# A minibinder against a CopG family ribbon-helix-helix protein

The starting design was an 86-residue minibinder with three helices and a closing strand. Its second and third helices lay against the target, a CopG family ribbon-helix-helix protein from Nocardiopsis, and its strand paired with a target strand. All structures and binding outcomes here were predicted by a model, and none was measured experimentally.

Target sequence: MPPRSTGTEVTEISQKPGRSTGRRGGGPSTRVTVNLTARSAKALEEAVAATGDTQTDVINRALQVYAYLESAMAEGDRVYVENAESGERERLRFF

Starting binder: MSERIERIGEQLEALYARSKNNPEIRKWVKALYAIFAIISSIADDDDDDDDPFVDRALRMMEALVRAFKRLLKNGGTPRIYVEKKG

Predicted complex (target, then binder):
């Protein structure tokens, strides 16, 4: 008998490298598999439900935003939040 | 640590509730929720708390939430951009 899988809920985040069979607007280029805690999985579920976006889109957006901000801060660049209508802006500071 | 995480979550919920008539703000808050979920998972798995990576990530979240609340209190379209250091 094969060993029984644990009851752990694993959300597969998969991006397969370089496949040309990807679909329009969502085809993965790299596959990554991670384990999410119950808290993280619930938050992701809520974001999917609230946005109507796919799970993959939500994850990719979060990673892109995080990487963009971290890279800018690590290089000493300035990050701003701006109100596009008023032109007001505020520099983000993490100290 | 758990109080700080709870506070950020409450602030994100408040922003989300305020933004029901502003889809651009809602889109950003959803991205922040996803990032927050990842950070919270790391803090929980690591048994804590004082990890410099987690602390830095939480400070980033706090700054973003504060900026959104302040700049967009009367509505508006948020933009985030980077300006190269000279």
């Amino acid at each position: 008998m094969p060993p029984r899988s644990t009851g752990t809920e694993v959300t597969e985040i998969s991006q397969k490298p370089g496949r040309s069979t990807g679909r329009r607007g969502g085809g993965p280029s790299t596959r990554v598999t991670v384990n999410l805690t119950a808290r993280s999985a619930k938050a992701l579920e809520e974001a999917v439900a609230a946005t109507g976006d796919t799970q993959t889109d939500v994850i990719n957006r979060a990673l892109q935003v995080y990487a963009y901000l971290e890279s800018a801060m690590a290089e000493g660049d300035r990050v701003y939040v701006e109100n596009a209508e008023s032109g007001e802006r505020e520099r983000l500071r993490f100290f | 640590m758990s109080e700080r995480i709870e506070r950020i979550g409450e602030q994100l919920e408040a922003l989300y509730a305020r933004s029901k008539n502003n889809p651009e703000i809602r889109k950003w808050v959803k991205a922040l929720y996803a990032i927050f979920a990842i950070i919270s998972s790391i803090a929980d798995d690591d048994d804590d708390d004082d990890d410099p990576f987690v602390d830095r990530a939480l400070r980033m979240m706090e700054a973003l939430v504060r900026a959104f609340k302040r700049l967009l209190k009367n509505g508006g379209t948020p933009r985030i951009y980077v300006e190269k250091k000279g």

The binder's Ile35 and Met60 met a hydrophobic patch around target Tyr66, while its Arg79, Tyr81 and Glu83 made backbone hydrogen bonds to target Glu82, Tyr80 and Arg78. Every mutation was in the binder, and each mutant was compared with the reference, the best design up to that point.

## The helices and the paired strand

Ala31→Thr changed a second-helix residue that only grazed target Ala62. The mutant was a better predicted binder and became the reference. Threonine hydrogen-bonded to target Gln15 and touched Arg61, so its hydroxyl and extra bulk probably reached partners that alanine could not.

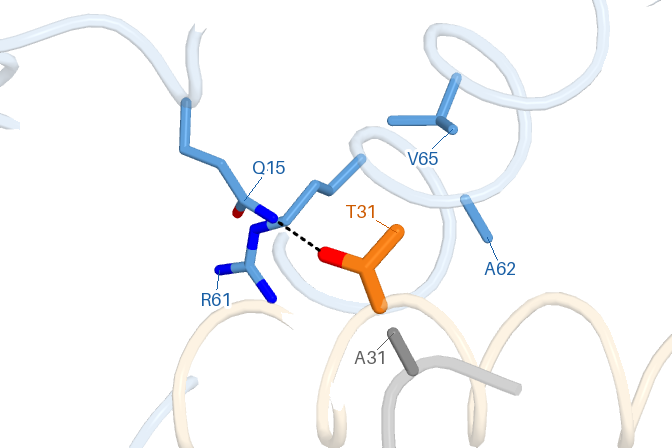
Ala31→Thr, with the old side chain gray, the new one orange, and target Gln15, Arg61, Ala62 and Val65 blue. These views use one predicted model apiece and draw its polar contacts as dashes; the text follows the consensus of the predictions, so the two can differ.

Leu71→Ser replaced a third-helix leucine lying against target Val81, Glu88, Arg89 and Glu90. This was predicted to destabilize the complex, and leucine stayed. No reliable pose emerged, though a small polar residue may have suited this spot poorly.

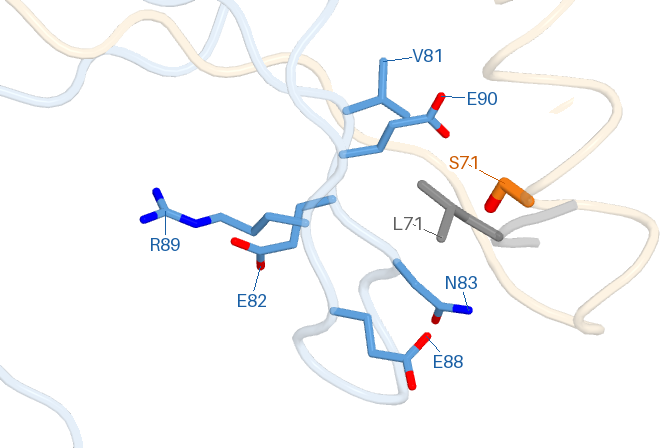
Leu71→Ser beside target Val81, Asn83, Glu88, Arg89 and Glu90.

Lys30→Asn, Ala34→Lys, Arg70→Tyr and Tyr81→Ile came together. Lys30 touched target Thr51, Ala34 brushed target Val58 and Ala62, Arg70 formed a salt bridge with target Glu90, and Tyr81 lay across target Val10, Glu12, Tyr80 and Glu82. The result, a far poorer predicted binder, was discarded. It could not be placed confidently. Lysine crowding the nonpolar site at 34 was one possible cause.

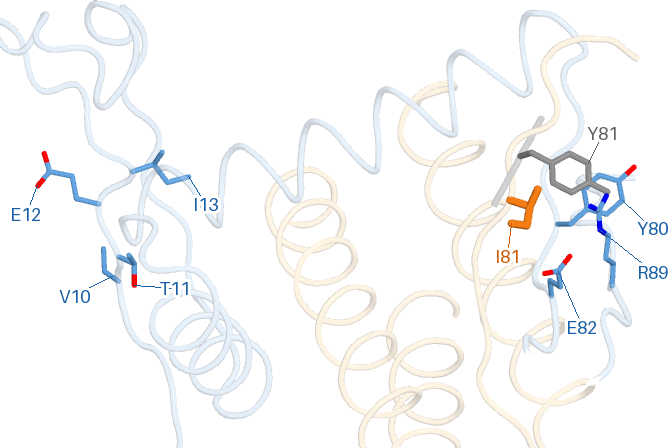
Tyr81→Ile among target Val10, Glu12, Tyr80 and Glu82.

Another mutant combined Lys30→Ala, Ser40→Asp, Ala57→Ser and Tyr81→Leu. Lys30 and Tyr81 sat as before, binder Ser40 scarcely reached target Ser40, and Ala57 had no steady partner. The set was predicted to stabilize the complex, and all four were kept.

Asp40 formed a salt bridge with target Arg39 and hydrogen bonds to target Thr37 and Ser40, while Ser57 hydrogen-bonded to target Tyr66 and Glu70. Ala30 met target Ala47, and Leu81 preserved the strand pairing. The new polar bonds plausibly helped, but no mutation was tested alone.

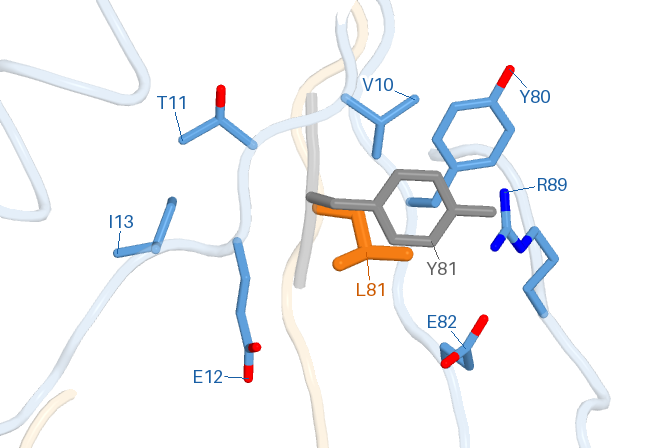
Tyr81→Leu among target Val10, Glu12, Tyr80 and Glu82.

## Side chains along the helical faces

Leu64→Phe enlarged a third-helix residue touching target Leu92. Predicted binding hardly moved, and the reference stood. The ring also reached target Leu69 and Val81, so broader hydrophobic contact brought no evident benefit here.

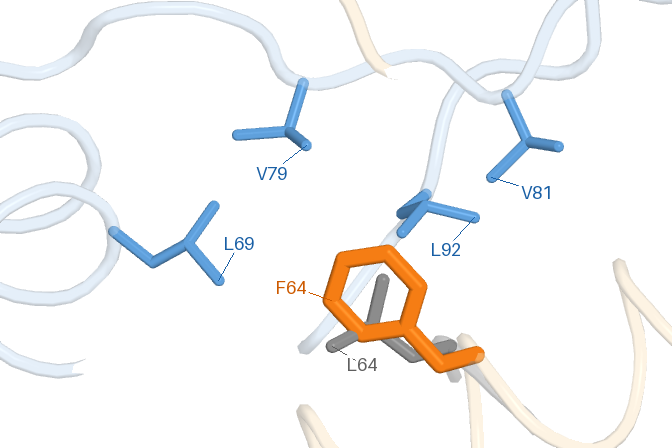
Leu64→Phe near target Leu69, Val79, Val81 and Leu92.

Phe36→Tyr added a hydroxyl to a second-helix ring resting on target Arg39 and Ala43. The mutant was a comparable predicted binder and was not kept. Tyrosine retained only the Ala43 contact, suggesting that the other mattered little.

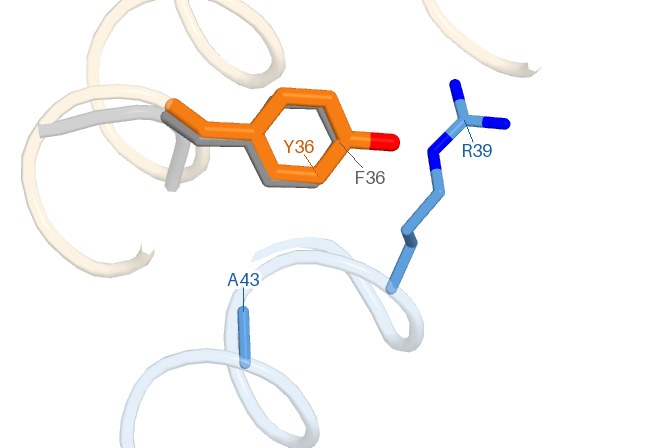
Phe36→Tyr beside target Arg39 and Ala43.

Glu6→Arg, Arg66→Pro, Leu71→Val and Ile80→Val were tried jointly. Glu6 skimmed target Arg39, Arg66 had no lasting contact, Leu71 still lay by target Val81, and Ile80 paired with target Ile13. Predicted stability was essentially unchanged, despite a proline within a helix, and the reference remained. Arg6 and Pro66 found no partner, Val80 kept the pairing, and Val71 touched only target Asn83. Given the serine result, nonpolar character may have mattered more than reach at 71.

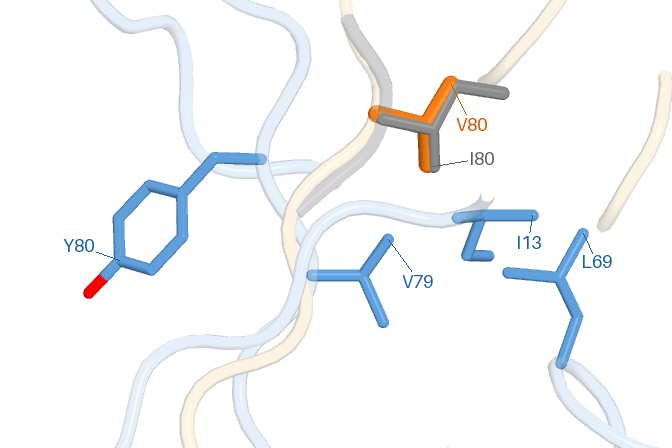
Ile80→Val near target Ile13, Leu69, Val79 and Tyr80.

Ala30→Lys, Asp40→Ser and Leu81→Tyr restored starting residues facing target Ala47, Arg39 and Tyr80, respectively. With them came Ile35→Leu, at a residue nestled against target Ala62, Val65 and Tyr66. This mutant was predicted to destabilize the complex greatly and was dropped.

Binder Ser40 lost the aspartate's polar network, and Leu35 lost target Ala62. Either loss could have outweighed the new bonds from Lys30 to target Thr51 and Asp53 and from Tyr81 to target Arg89.

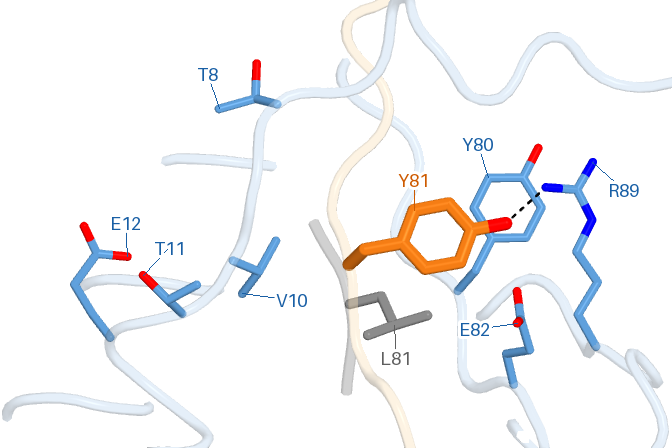
Leu81→Tyr among target Val10, Glu12, Tyr80, Glu82 and Arg89.

## The rim and the strand pairing

Lys27→Tyr changed a residue early in the second helix that hydrogen-bonded to the backbone of target Gln15. It made no appreciable difference to predicted binding and was set aside. Tyrosine touched target Gln15, Pro17 and Thr51 and hydrogen-bonded to Asp53, apparently an even trade.

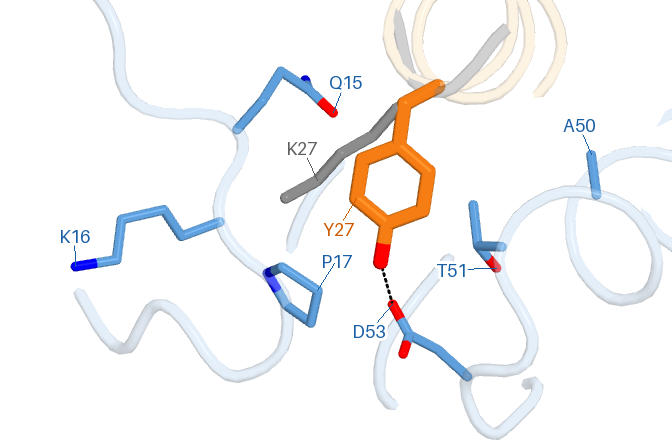
Lys27→Tyr near target Gln15, Pro17, Thr51 and Asp53.

Next came Ala30→Asp, Arg59→Gln, Ile80→Pro and Glu83→Asp. Ala30 touched target Ala47 and Arg59 touched target Phe94, while Ile80 and Glu83 made backbone hydrogen bonds to target Ile13 and Arg78. A much poorer predicted binder resulted, with no trustworthy pose, and it was rejected. Proline lacks the amide hydrogen used in strand pairing, which made it a likely but unproven cause.

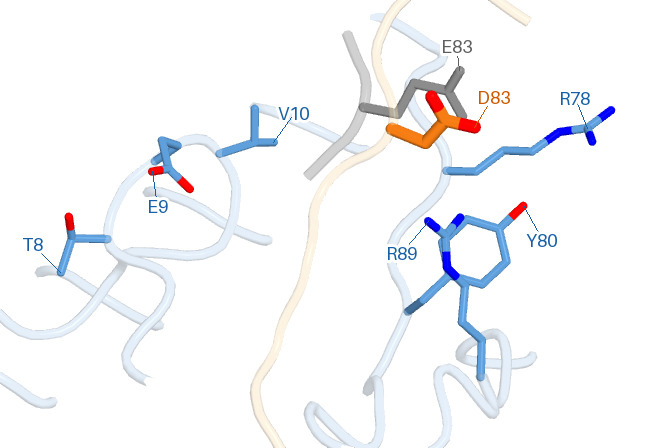
Glu83→Asp near target Thr8, Val10, Arg78 and Tyr80.

Ala17→Arg altered a first-helix position with no steady target contact. The modelled complex was about as stable as before, so alanine stayed. Arginine found no partner either, which probably explained the indifference.

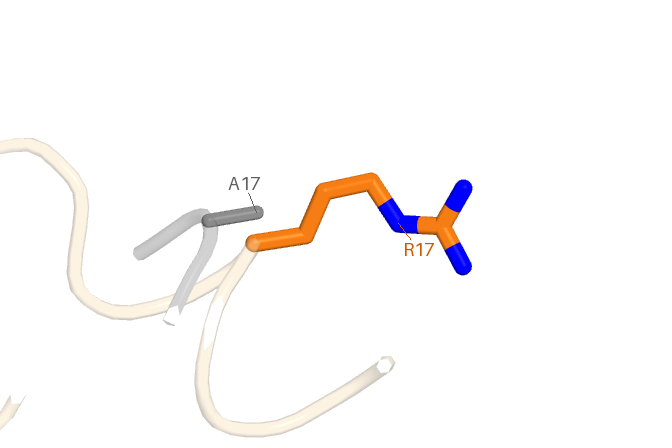
Ala17→Arg, with no target residue near enough to draw.

Arg59→Asn shortened the third-helix side chain leaning on target Phe94. Predicted binding held level, and the reference was retained. Asparagine only brushed the ring, suggesting that this contact was dispensable.

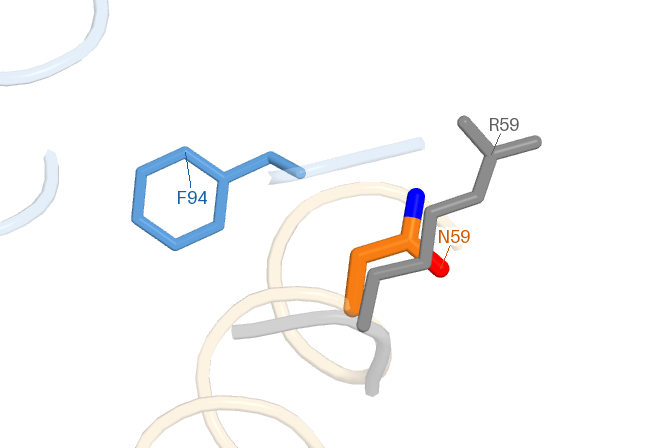
Arg59→Asn beside target Phe94.

Ile80→Val, now alone, trimmed the strand residue paired with target Ile13. Neither a better nor a poorer predicted binder, the mutant was not adopted. Valine kept both the backbone bond and the side-chain contact, as might be expected of another β-branched residue.

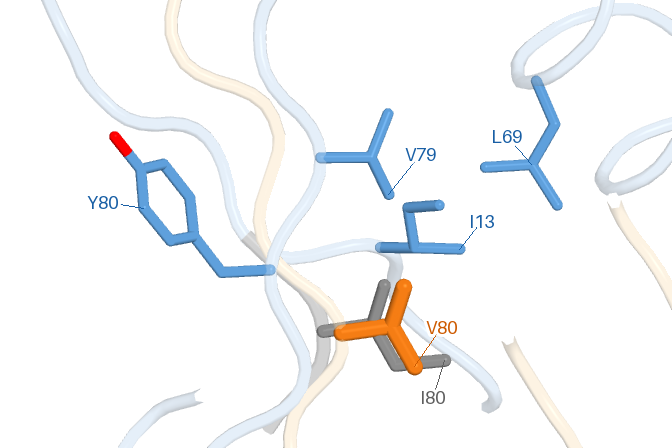
Ile80→Val near target Ile13, Leu69, Val79 and Tyr80.

## The target's first helix and its tail

Tyr16→Leu, Lys27→Tyr and Leu71→Val were then combined. Tyr16 touched target Ala50, Lys27 bonded to target Gln15, and Leu71 lay against target Val81 and Glu88 through Glu90. Together they were predicted to stabilize the complex, and this mutant became the reference.

Leu16 stayed on target Ala50, Val71 touched target Asn83, and Tyr27 met target Pro17, Thr51 and Arg61 while hydrogen-bonding to Asp53. Binder Glu13 gained a salt bridge to target Lys42, and binder Arg26 bonded to the backbone of target Ala50. Since Tyr27 alone had been neutral, the gain may have come from the other mutations or from the helices settling jointly.

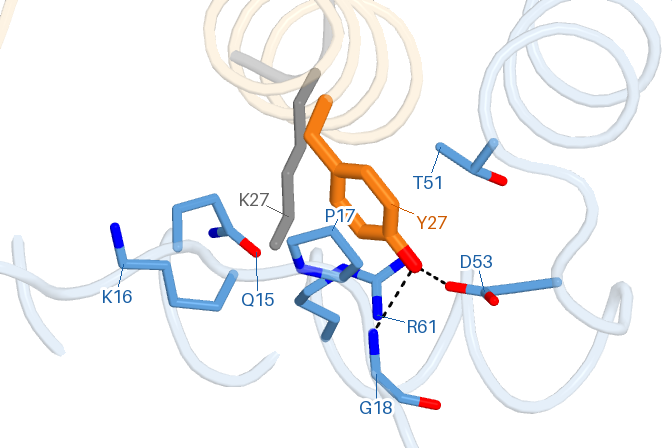
Lys27→Tyr near target Gln15, Pro17, Thr51, Asp53 and Arg61.

Ala34→Gly removed a methyl group lightly touching target Ala47, Val58 and Ala62. The mutant was a poorer predicted binder, so alanine remained. Glycine made similarly faint contacts, with target Leu44, Val58 and Ala62. These explained little, but glycine may have loosened the second helix.

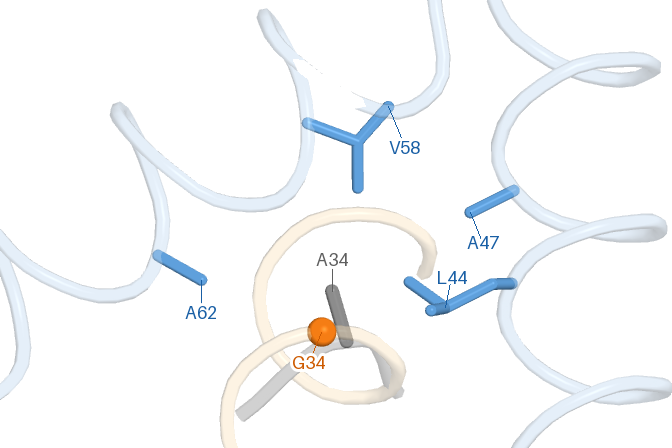
Ala34→Gly among target Leu44, Ala47, Val58 and Ala62.

Glu13→Leu, Arg59→Asn and Asn74→Ala followed. Glu13 paired with target Lys42, close to the like-charged Glu46; Arg59 held target Phe94 and Phe95; and Asn74 grazed target Asn83. The trio was predicted to destabilize the complex and was not kept. Leu13 touched target Glu46 without the salt bridge, Asn59 kept only Phe94, and Ala74 remained marginal. Binder Tyr27 also lost target Thr51 and Asp53. Because Asn59 had been tolerated earlier, the missing salt bridge was a reasonable suspect.

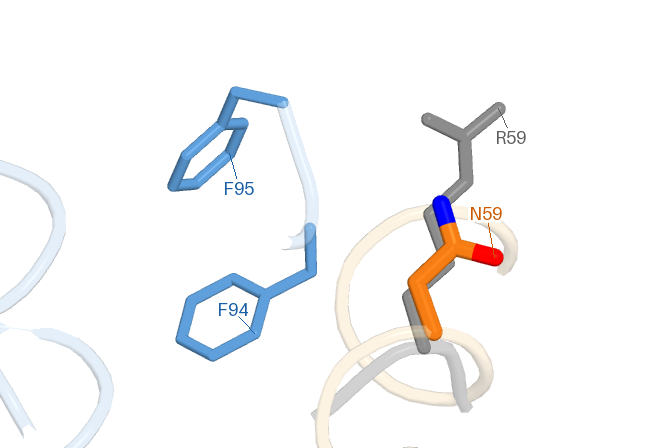
Arg59→Asn beside target Phe94 and Phe95.

Arg59→Asn was also combined with Glu6→Arg and Gly86→Gln. Arg59 held the same phenylalanines, Glu6 hardly reached target Arg39, and Gly86 had no steady contact. Predicted binding stayed about the same, and so the reference stood. Asn59 touched target Phe94, while Arg6 and Gln86 engaged nothing. Binder Tyr27 again lost target Thr51 and Asp53, suggesting that neither this loss nor Asn59 alone explained the preceding decline.

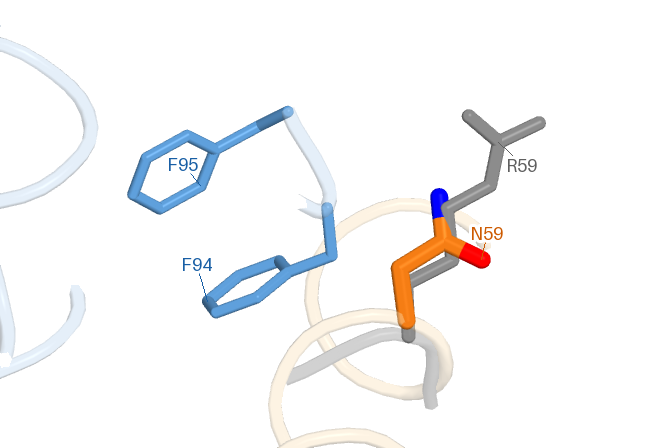
Arg59→Asn with target Phe94 and Phe95.

## The whole interface

The best design carried Tyr16→Leu, Lys27→Tyr, Lys30→Ala, Ala31→Thr, Ser40→Asp, Ala57→Ser, Leu71→Val and Tyr81→Leu. It was a far better predicted binder than the start, with a confidently modelled interface.

Final binder: MSERIERIGEQLEALLARSKNNPEIRYWVATLYAIFAIIDSIADDDDDDDDPFVDRSLRMMEALVRAFKRVLKNGGTPRILVEKKG

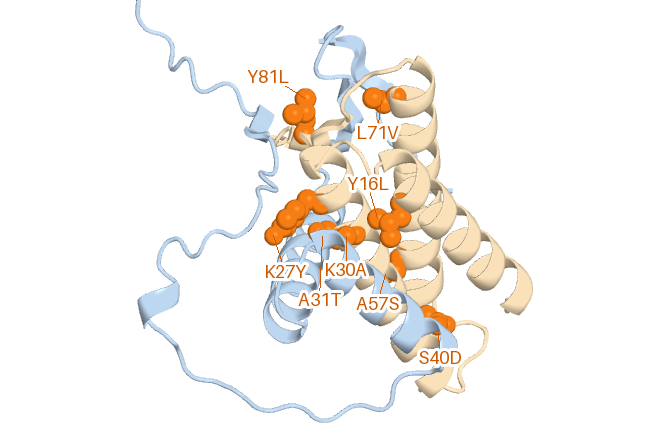
The final complex, with the target pale blue, the binder pale orange, and side chains that differ from the start as orange spheres.

The predictions favored a binder whose Ile35, Ile38 and Met60 covered the hydrophobic patch around target Tyr66, and whose residues 79 to 83 paired with target backbone on both sides. Around that center they favored threonine at 31 and, as parts of one successful set, aspartate at 40 facing target Arg39, serine at 57 facing target Tyr66 and Glu70, alanine at 30 and leucine at 81. Leu16, Tyr27 and Val71 were likewise favored as a group. Position 34 suited alanine, 71 a nonpolar side chain, and 80 isoleucine or valine.

The predictions disfavored glycine at 34 and serine at 71. Less certainly, because these came in combinations, they argued against lysine at 34, proline in the strand, and giving up the acidic side chains at 13 and 40.